How does a binder grip a surface where greasy side chains lie among charged ones? Burying hydrocarbon is generally favorable, but covering a charge is costly unless a partner replaces the water it loses. This is the problem posed by our target, the lactose phosphotransferase system repressor from Pseudoclavibacter, and the binder is a nanobody. All structures and outcomes here are computed, and none has been confirmed by experiment.

The target sequence: MYATERHALILERIAQHGKVAVRELAGDLDVTPETIRRDLDQLELESLVRRVHGGAVGNALGSLAETAVAERQPLNHDAKVRIGETAEGLIPRGFTGSILIDAGTTTAEIAAALVRRPSDELARLQVISNSLPILALLAAHSELTTIAIGGRVRGLTSAAVGPSALAQLAALRPDLAFIGTNGISAEFGLSTPDPDEAAVKSAMCRGARRVVVAVDASKFDQDALTHIAPLSSVDALVTDQPPRAALADALTENDVEAVLA

The starting nanobody: QVQLQESGGGLVQPGGSLRLSCAASGFTFRLYYMRWYRQAPGEEREFVAFIRMTGVKTNYADSVKGRFTISRDNGKNTLYLQMNSLKPEDTAVYFCVAEGLLREESWGQGTQVTVSS

The predicted pose of the binder on its target:
């Protein structure tokens, strides 16, 4: 197994479980612990992991940790594509109305799936976003009505935030919102590192008639610094792995249906 | 296409019990909010009970609270209404109603419940 293939597997496990242990990785990948230590040291030099005693953890080590969109794009890509396709499939054929798509690499896959619909279906939709990449994709399809939420654009996420974005969102009642999050947990609900992004995501949850969260399993049981919304504000979760333990119980107690991609 | 088929209606004495079922097909049942409505002769349709997707959260009309229990089995794609302590005022056609994530609404054909001595 090439070092690049091994590094991808290590990052995938961190994305799924939040951490890795040298001993477990060495056993699972049939290499020496020293080989894994060198791998983790290299990944830390690249700012993709943080070393801890006996292993490594992801970039969510602190509540303020945040990864640029470009660096997140390749992580869990296959899962994000499946999640995007599954979430887009929740919109019935022939639906006429409004869809809000949040900024994020997973929600971008929803937009990518949506624009593959036939032109006569796209003509029925008004699609709203605060994401520059998502807006660029949507605007390329002339049958689709695209509504841009503007404001101060964060370079790290290419998302519009701030008082103008909040005012625009407050004036809207979308039929459905697809929301991304950096963490979803039993007690803290939805969370993200940046307060300005949390405010925008919170406004999306309050404004939409239905809220669907789209995340891969690496976000399970994670609390970022800033609360977005409680689980009680969510109608469904689209994800690549079934939630377990306390998160599964909390989703059921809050009437959140988990849909597996 | 949404298909809803109610069953379990019938004639019952006051104070009796009855369990209605609504078999669902043609859609992903577990992603729908479900309701029971009823309509007595010459009257408007009346809300009876509501249940969210996982079945944990429910809501009832005041007239049936404490006597009726709405439930769902997402594995069998079936909605239920357990009706206890039935009164003549409960006599009506009972409708199963499905509401999707995008608020699309579909109605069953209804089942007759008659409560009389």
């Amino acid at each position: 197994m090439y070092a690049t293939e091994r590094h991808a597997l290590i990052l995938e496990r961190i994305a799924q479980h939040g951490k890795v242990a040298v001993r477990e990785l060495a056993g699972d990948l049939d290499v020496t612990p020293e080989t894994i230590r060198r791998d983790l040291d290299q990944l830390e030099l690249e700012s993709l992991v943080r070393r801890v005693h006996g292993g490594a953890v992801g970039n969510a080590l602190g509540s303020l940790a945040e990864t640029a969109v470009a660096e997140r794009q390749p992580l869990n890509h296959d899962a994000k594509v499946r999640i995007g396709e599954t979430a887009e499939g929740l919109i019935p054929r022939g639906f006429t109305g409004s869809i809000l798509i949040d900024a994020g690499t997973t929600t971008a896959e929803i937009a990518a799936a949506l624009v593959r619909r036939p032109s006569d279906e796209l003509a029925r939709l008004q699609v709203i976003s605060n994401s520059l990449p998502i807006l660029a994709l949507l605007a390329a399809h002339s049958e689709l009505t695209t509504i841009a939420i503007g404001g101060r654009v964060r370079g790290l996420t290419s998302a519009a935030v701030g008082p103008s974005a909040l005012a625009q969102l407050a004036a809207l009642r979308p039929d459905l919102a697809f929301i991304g999050t950096n963490g979803i947990s039993a007690e803290f609900g939805l969370s993200t590192p940046d307060p300005d992004e949390a405010a925008v995501k919170s406004a999306m949850c309050r404004g939409a008639r239905r809220v669907v969260v789209a995340v891969d399993a690496s976000k399970f049981d994670q609390d970022a610094l800033t609360h977005i919304a409680p689980l009680s504000s969510v109608d469904a979760l689209v994800t690549d792995q079934p939630p377990r333990a306390a998160l599964a119980d909390a989703l059921t107690e809050n009437d959140v249906e988990a849909v597996l991609a | 296409q949404v298909q809803l088929q109610e069953s379990g209606g019938g004639l019952v004495q006051p104070g009796g019990s009855l369990r209605l079922s609504c078999a669902a097909s043609g859609f992903t049942f577990r992603l729908y909010y479900m309701r029971w409505y009823r309509q007595a002769p010459g009257e408007e349709r009346e809300f009876v009970a509501f249940i969210r997707m996982t079945g944990v959260k429910t809501n009832y009309a005041d007239s049936v609270k404490g006597r009726f229990t709405i439930s769902r089995d997402n594995g069998k794609n079936t909605l239920y209404l357990q009706m206890n302590s039935l009164k003549p005022e409960d006599t009506a056609v009972y409708f199963c109603v499905a509401e999707g994530l995008l608020r699309e609404e579909s109605w069953g054909q209804g089942t007759q419940v008659t409560v009389s001595s």

Numbering is sequential along each chain and follows no antibody scheme. Every swap is in the binder, and each mutant is built from and compared with the best design so far, the incumbent.

The binder's Tyr33, in CDR1, touches the target's Arg210 and hydrogen-bonds to Asp235. Its Leu101, in CDR3, meets the target's Leu90 and Arg210. Is Tyr33Arg+Leu101Ile expected to increase affinity? Yes, a large increase is expected, and this mutant becomes the incumbent. Arg33 forms a salt bridge with the target's Glu257, while Ile101 keeps Leu90 and adds Leu176 and Asp235. The pose shifts: the binder's Arg30 and Leu31 leave Glu257, the former for the backbone of Leu260 and the latter for Gly89 and Leu90. Better charge pairing and packing may both contribute.

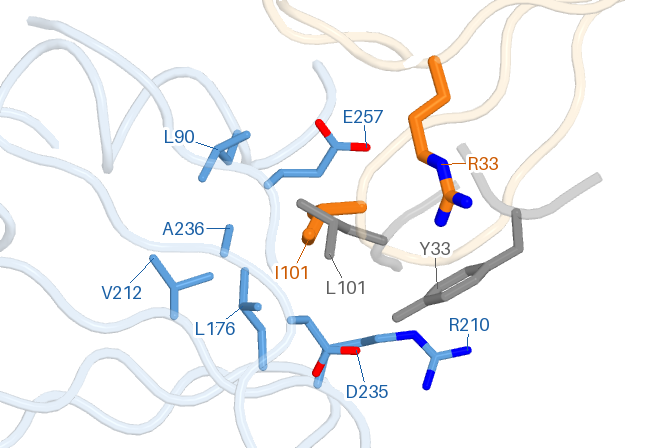
Tyr33Arg+Leu101Ile near the target's Leu90, Arg210, Asp235 and Glu257, with old side chains gray, new ones orange and target residues blue. Throughout, dashed lines are the polar contacts of just the one model drawn; only those that persist from model to model count as bonds in the text.

Leu31, in CDR1, now rests against Gly89 and Leu90 in a target helix. By our best estimate, does Leu31Phe strengthen, weaken or preserve binding? It strengthens it, by this estimate, and the swap is kept. Phe31 retains both neighbors and also reaches Thr86 and Val259. The broad ring probably covers more of this largely nonpolar patch, where glycine leaves room for it.

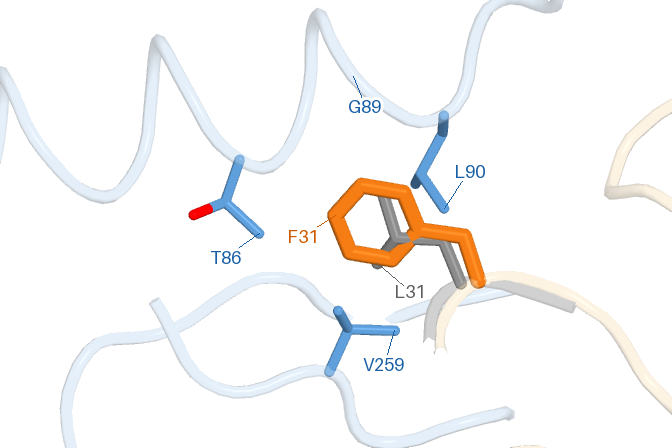
Leu31Phe with the target's Thr86, Gly89, Leu90 and Val259.

Next door, Arg30 hydrogen-bonds to the backbone of the target's Leu260. Is Arg30Phe likely to strengthen binding? No, it is predicted to weaken it severely, and the incumbent stays. The mutant cannot be placed reliably on the target. A phenyl ring cannot replace arginine's hydrogen bond, which may help hold CDR1 in position.

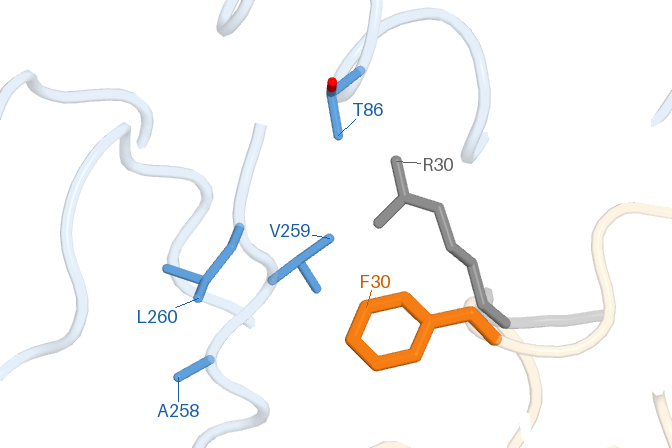
Arg30Phe with the target's Thr86, Ala258, Val259 and Leu260.

In CDR2, Arg52 forms a salt bridge with the target's Asp255, touches Glu257 and hydrogen-bonds to the backbone of Thr252 and Val256. What does Arg52Asn do to affinity? It raises it, in the prediction, giving a new incumbent. Asn52 hydrogen-bonds to Glu257, while the binder's Lys57 takes over Asp255 and the Thr252 backbone. A short polar residue may relieve crowding among positive side chains, letting a neighbor do arginine's former job.

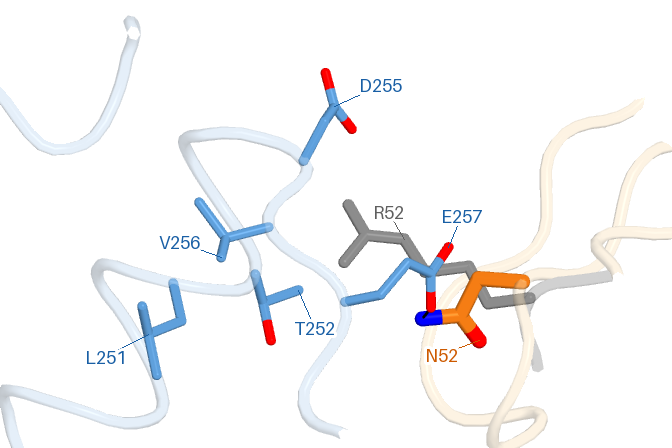
Arg52Asn with the target's Thr252, Asp255, Val256 and Glu257.

Ile101 sits against the target's Leu90, Val212 and Asp235. Would Ile101Arg tend to improve or spoil binding? It is predicted to spoil it badly, and is dropped. No dependable binding geometry emerges. Although an aspartate is nearby, a long, charged side chain probably fits poorly between the target's leucine and valine.

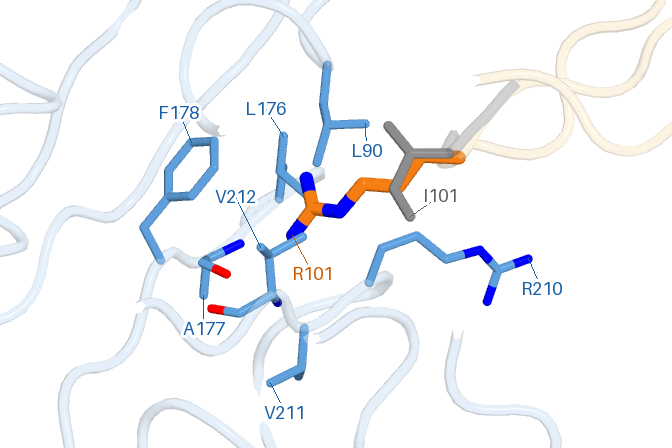
Ile101Arg laid onto the incumbent's pose, near the target's Leu90, Leu176, Arg210 and Val212.

Asn52 hydrogen-bonds to the target's Glu257, and Lys57 engages Thr252 and Asp255. Suppose someone swapped in Asn52Lys+Lys57Arg: would that be an upgrade? No, it is a steep predicted downgrade, so neither swap is kept. Lys52 bridges to Asp255, as does the binder's Arg33, while Arg57 keeps only the bond to the Thr252 backbone. The hydrogen bond to Glu257 is gone. Positive groups may be competing for one carboxylate, though the blame cannot be divided between the swaps.

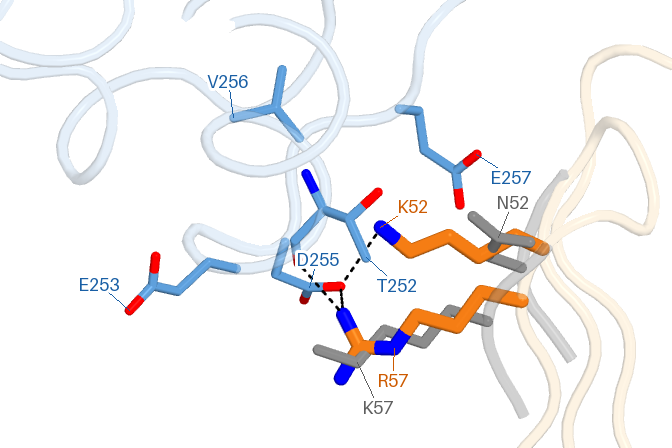
Asn52Lys+Lys57Arg with the target's Thr252, Asp255 and Glu257.

Also in CDR2, Thr54 grazes the target's Glu257 and Ala258, and Val56 just brushes Thr252. Is Thr54Ser+Val56Leu expected to increase affinity? No, essentially no change is expected, and the incumbent stands. Ser54 remains marginal and Leu56 finds no lasting partner. These rim positions probably contribute little, and even the loss of the bond between the binder's Asn52 and Glu257 carries no evident cost.

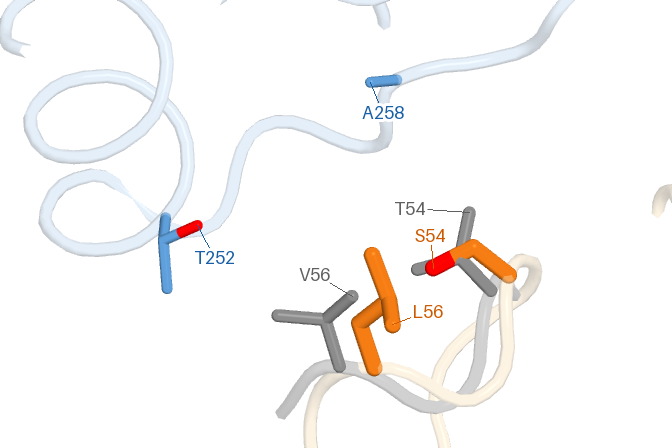
Thr54Ser+Val56Leu with the target's Thr252 and Ala258.

Return to Ile101, against the target's Leu90, Val212 and Asp235. Does Ile101Leu strengthen, weaken or preserve binding? It preserves it, by this estimate, and isoleucine stays. Leu101 keeps Leu90, loses the others and makes a backbone hydrogen bond with Arg210. Either aliphatic isomer seems to serve, which suggests that the first mutant owed its gain mainly to Arg33, although the background has since changed.

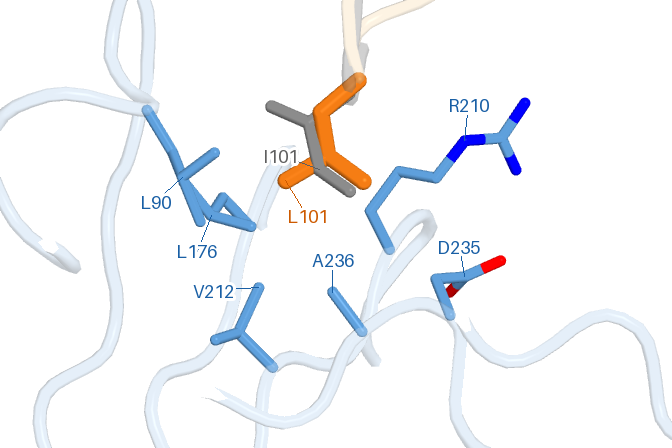
Ile101Leu with the target's Leu90, Arg210, Val212 and Asp235.

Phe31 covers the target's Thr86, Gly89, Leu90 and Val259, while Arg33 lies against Glu257. Is Phe31Arg+Arg33Lys likely to strengthen binding? No, the prediction is that it weakens it, and the pair is set aside. Arg31 reaches only Thr86 and Leu90, while Lys33 still touches Glu257. Poorer coverage of the nonpolar patch is a plausible cause, but the lysine may share responsibility.

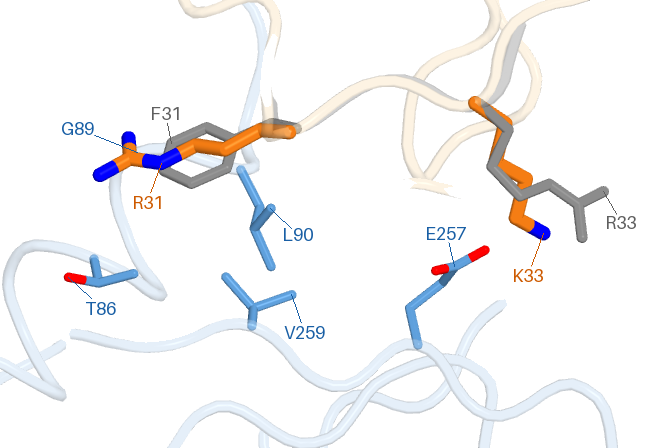
Phe31Arg+Arg33Lys with the target's Thr86, Gly89, Leu90, Glu257 and Val259.

In CDR3, Leu102 nestles against the target's Pro92, Phe95 and Asp175. Arg103 bridges to Asp235 but lies against the like-charged Arg210. What does Leu102Asn+Arg103Tyr do to affinity? It sharply reduces predicted affinity, and the incumbent remains. The modelled complex is too uncertain to read contacts from. An amide would be a poor partner for proline and phenylalanine rings, but this pair alone cannot show which swap matters.

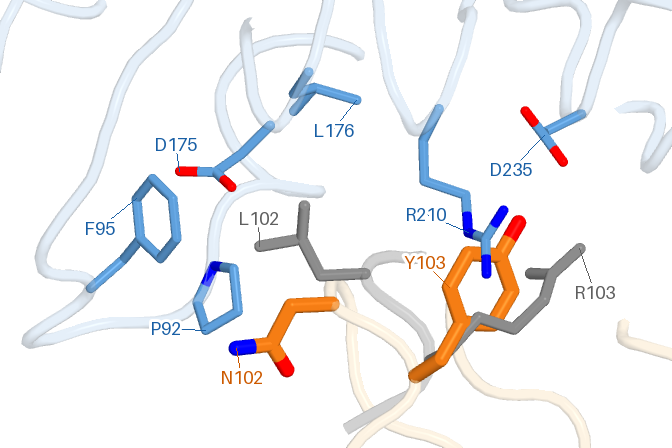
Leu102Asn+Arg103Tyr laid onto the incumbent's pose, near the target's Pro92, Phe95, Arg210 and Asp235.

Arg33 and Asn52 both meet the target's Glu257. Would Arg33Tyr+Asn52Lys tend to improve or spoil binding? It is predicted to spoil it substantially, and is discarded. Tyr33 still touches Glu257, and Lys52 bridges to both Asp255 and Glu257. However, the binder's Ile101 loses Val212 and Asp235, and its Lys57 no longer lies against Thr252. The new salt bridges may come at the price of fit elsewhere.

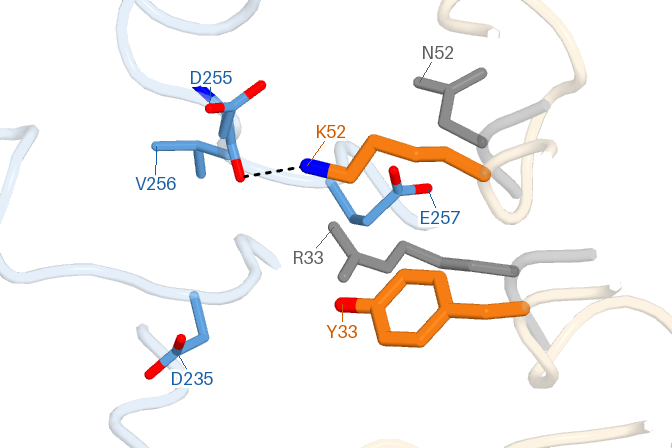
Arg33Tyr+Asn52Lys with the target's Asp235, Asp255 and Glu257.

Tyr32, in CDR1, only skims the target's Pro92, as Thr54 does Glu257 and Ala258. Would Tyr32Leu+Thr54Phe be an upgrade? No, a downgrade is predicted, and neither swap is adopted. Leu32 has no stable contact, while Phe54 settles against Ala258 and Leu260. The binder's Phe27 gains Ile91 and Pro92, but its Lys57 loses the Thr252 hydrogen bond and its Ile101 loses Asp235. These mixed changes do not clearly explain the decline.

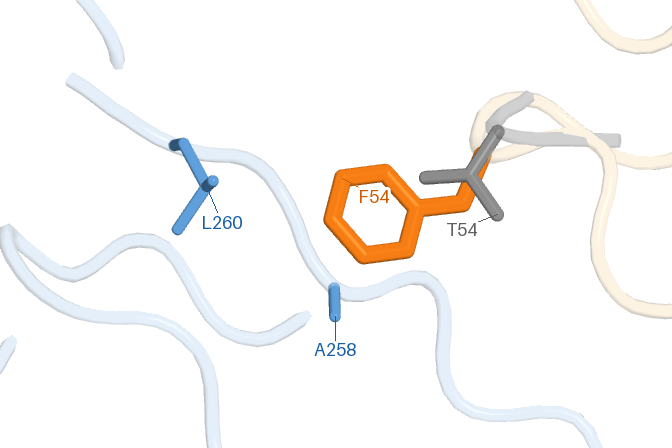
Thr54Phe with the target's Ala258 and Leu260.

Arg103 lies between attraction to the target's Asp235 and repulsion from its Arg210. Is Arg103Ser expected to increase affinity? No, it is expected to change little, so the incumbent holds. Ser103 hydrogen-bonds to Arg210, and giving up the salt bridge may roughly cancel the relief from repulsion. The binder's Lys57 also lets go of Thr252, and its Ile101 of Val212.

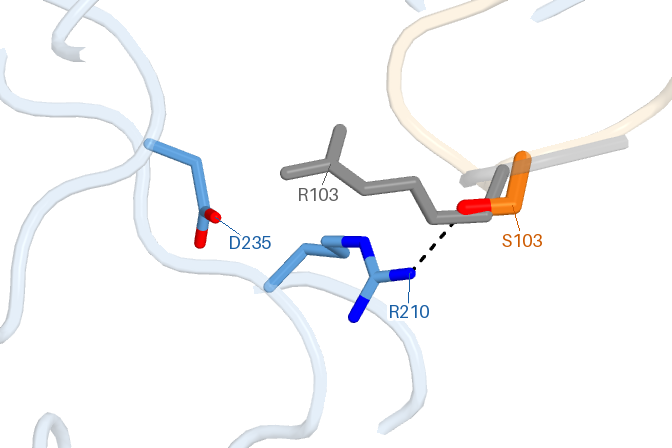
Arg103Ser with the target's Arg210 and Asp235.

Consider Leu102 alone, against the target's Pro92, Phe95 and Asp175. Does Leu102Ser strengthen, weaken or preserve binding? It weakens it greatly, by this estimate, and leucine stays. Ser102 abandons those neighbors and touches only Leu176. The Thr252 and Val212 contacts vanish too, but Arg103Ser tolerated that, so the likely cause is lost hydrophobic burial at position 102. This could also account for the mutant containing Leu102Asn.

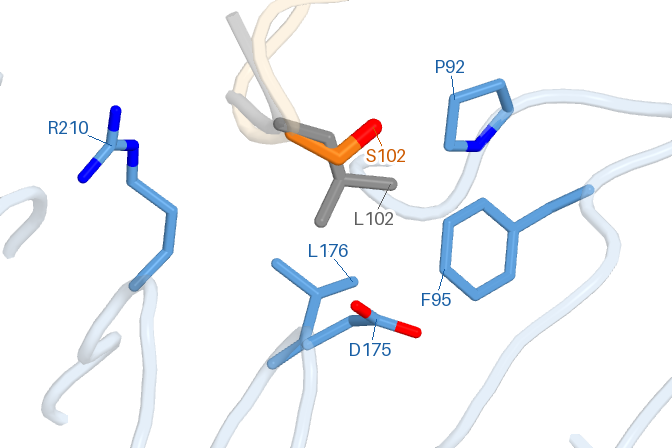
Leu102Ser with the target's Pro92, Phe95, Asp175 and Leu176.

Ile101 contacts the target's Leu90, Val212 and Asp235, and Arg103 contacts Arg210 and Asp235. Is Ile101Pro+Arg103Asn likely to strengthen binding? No, much weaker binding is predicted, and the mutant goes no further. Pro101 keeps only Leu90 of its old neighbors, both new residues hydrogen-bond with Arg210, and the binder's Leu102 loses Asp175. Since serine was tolerated at 103, suspicion falls on proline, which may distort CDR3, though it is not tested alone.

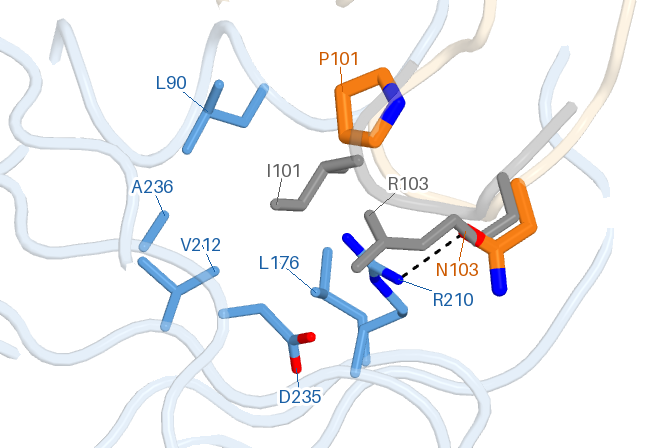
Ile101Pro+Arg103Asn with the target's Leu90, Arg210, Val212 and Asp235.

With Ile101 still beside the target's Leu90, Val212 and Asp235, what does Ile101Glu do to affinity? It reduces it drastically, in the prediction, leaving the incumbent in place. The binder finds no convincing position on the target. A carboxylate here would probably be stripped of water and repelled by Asp235. Taken with arginine's result, this suggests the spot dislikes charge of either sign.

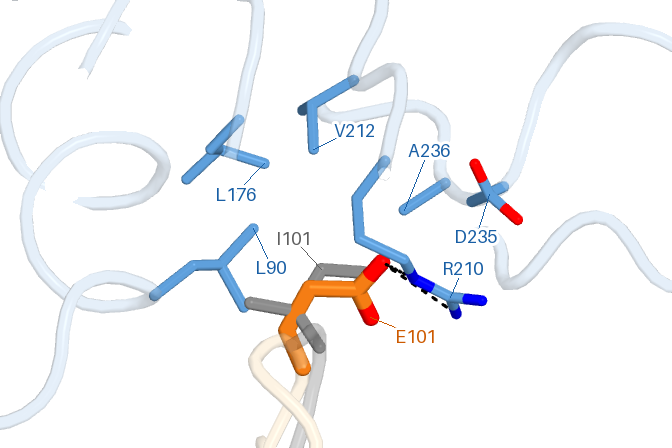
Ile101Glu with the target's Leu90, Arg210, Val212 and Asp235.

Arg33 rests on the target's Glu257, and Asn52 hydrogen-bonds to it. Would Arg33His+Asn52Leu tend to improve or spoil binding? It is predicted to spoil it markedly, and is not retained. Both new residues touch Glu257 without bonding to it, although the binder's Thr54 now does bond to it. The binder's Lys57 also loses Thr252. Surrounding a carboxylate with less charged, greasier neighbors may be costly, but neither swap is isolated.

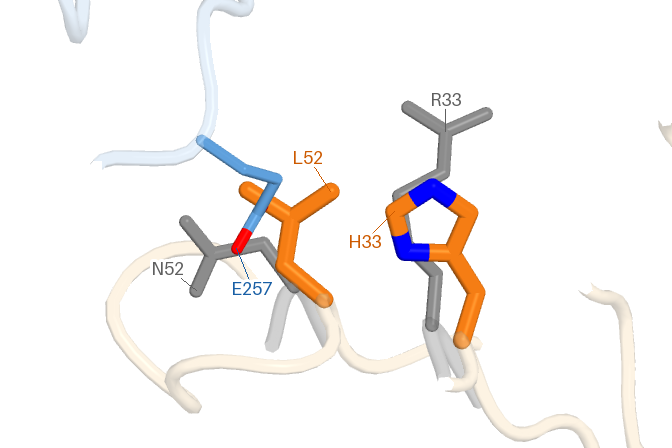
Arg33His+Asn52Leu with the target's Glu257.

The best design overall carries Leu31Phe+Tyr33Arg+Arg52Asn+Leu101Ile. It is predicted to bind far better than the starting nanobody, with a confidently modelled interface.

Its sequence: QVQLQESGGGLVQPGGSLRLSCAASGFTFRFYRMRWYRQAPGEEREFVAFINMTGVKTNYADSVKGRFTISRDNGKNTLYLQMNSLKPEDTAVYFCVAEGILREESWGQGTQVTVSS

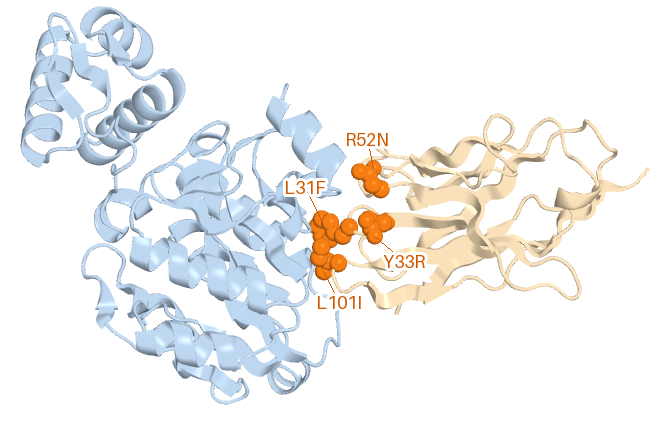
The whole final complex, with the target pale blue, the binder pale orange and the side chains that differ from the start as orange spheres.

What, then, does this target want? The predictions favor hydrophobic side chains at three binder positions: phenylalanine at 31 over the target's Thr86, Gly89, Leu90 and Val259, isoleucine or leucine at 101 against Leu90, and leucine at 102 against Pro92 and Phe95. For the polar part of the site, they favor the binder's Arg30 at the Leu260 backbone, its Arg33 and short Asn52 at Glu257, and its Lys57 at Asp255, although positions 33 and 57 were changed only in pairs. Binder positions 54, 56 and 103 appear to tolerate modest swaps.

The predictions argue against charge at 101, a small polar residue at 102 and phenylalanine at 30. Less certainly, since these came with other swaps, they disfavor proline at 101, arginine at 31 and lysine or leucine at 52. Above all, they favor keeping the nonpolar patches covered over collecting extra salt bridges.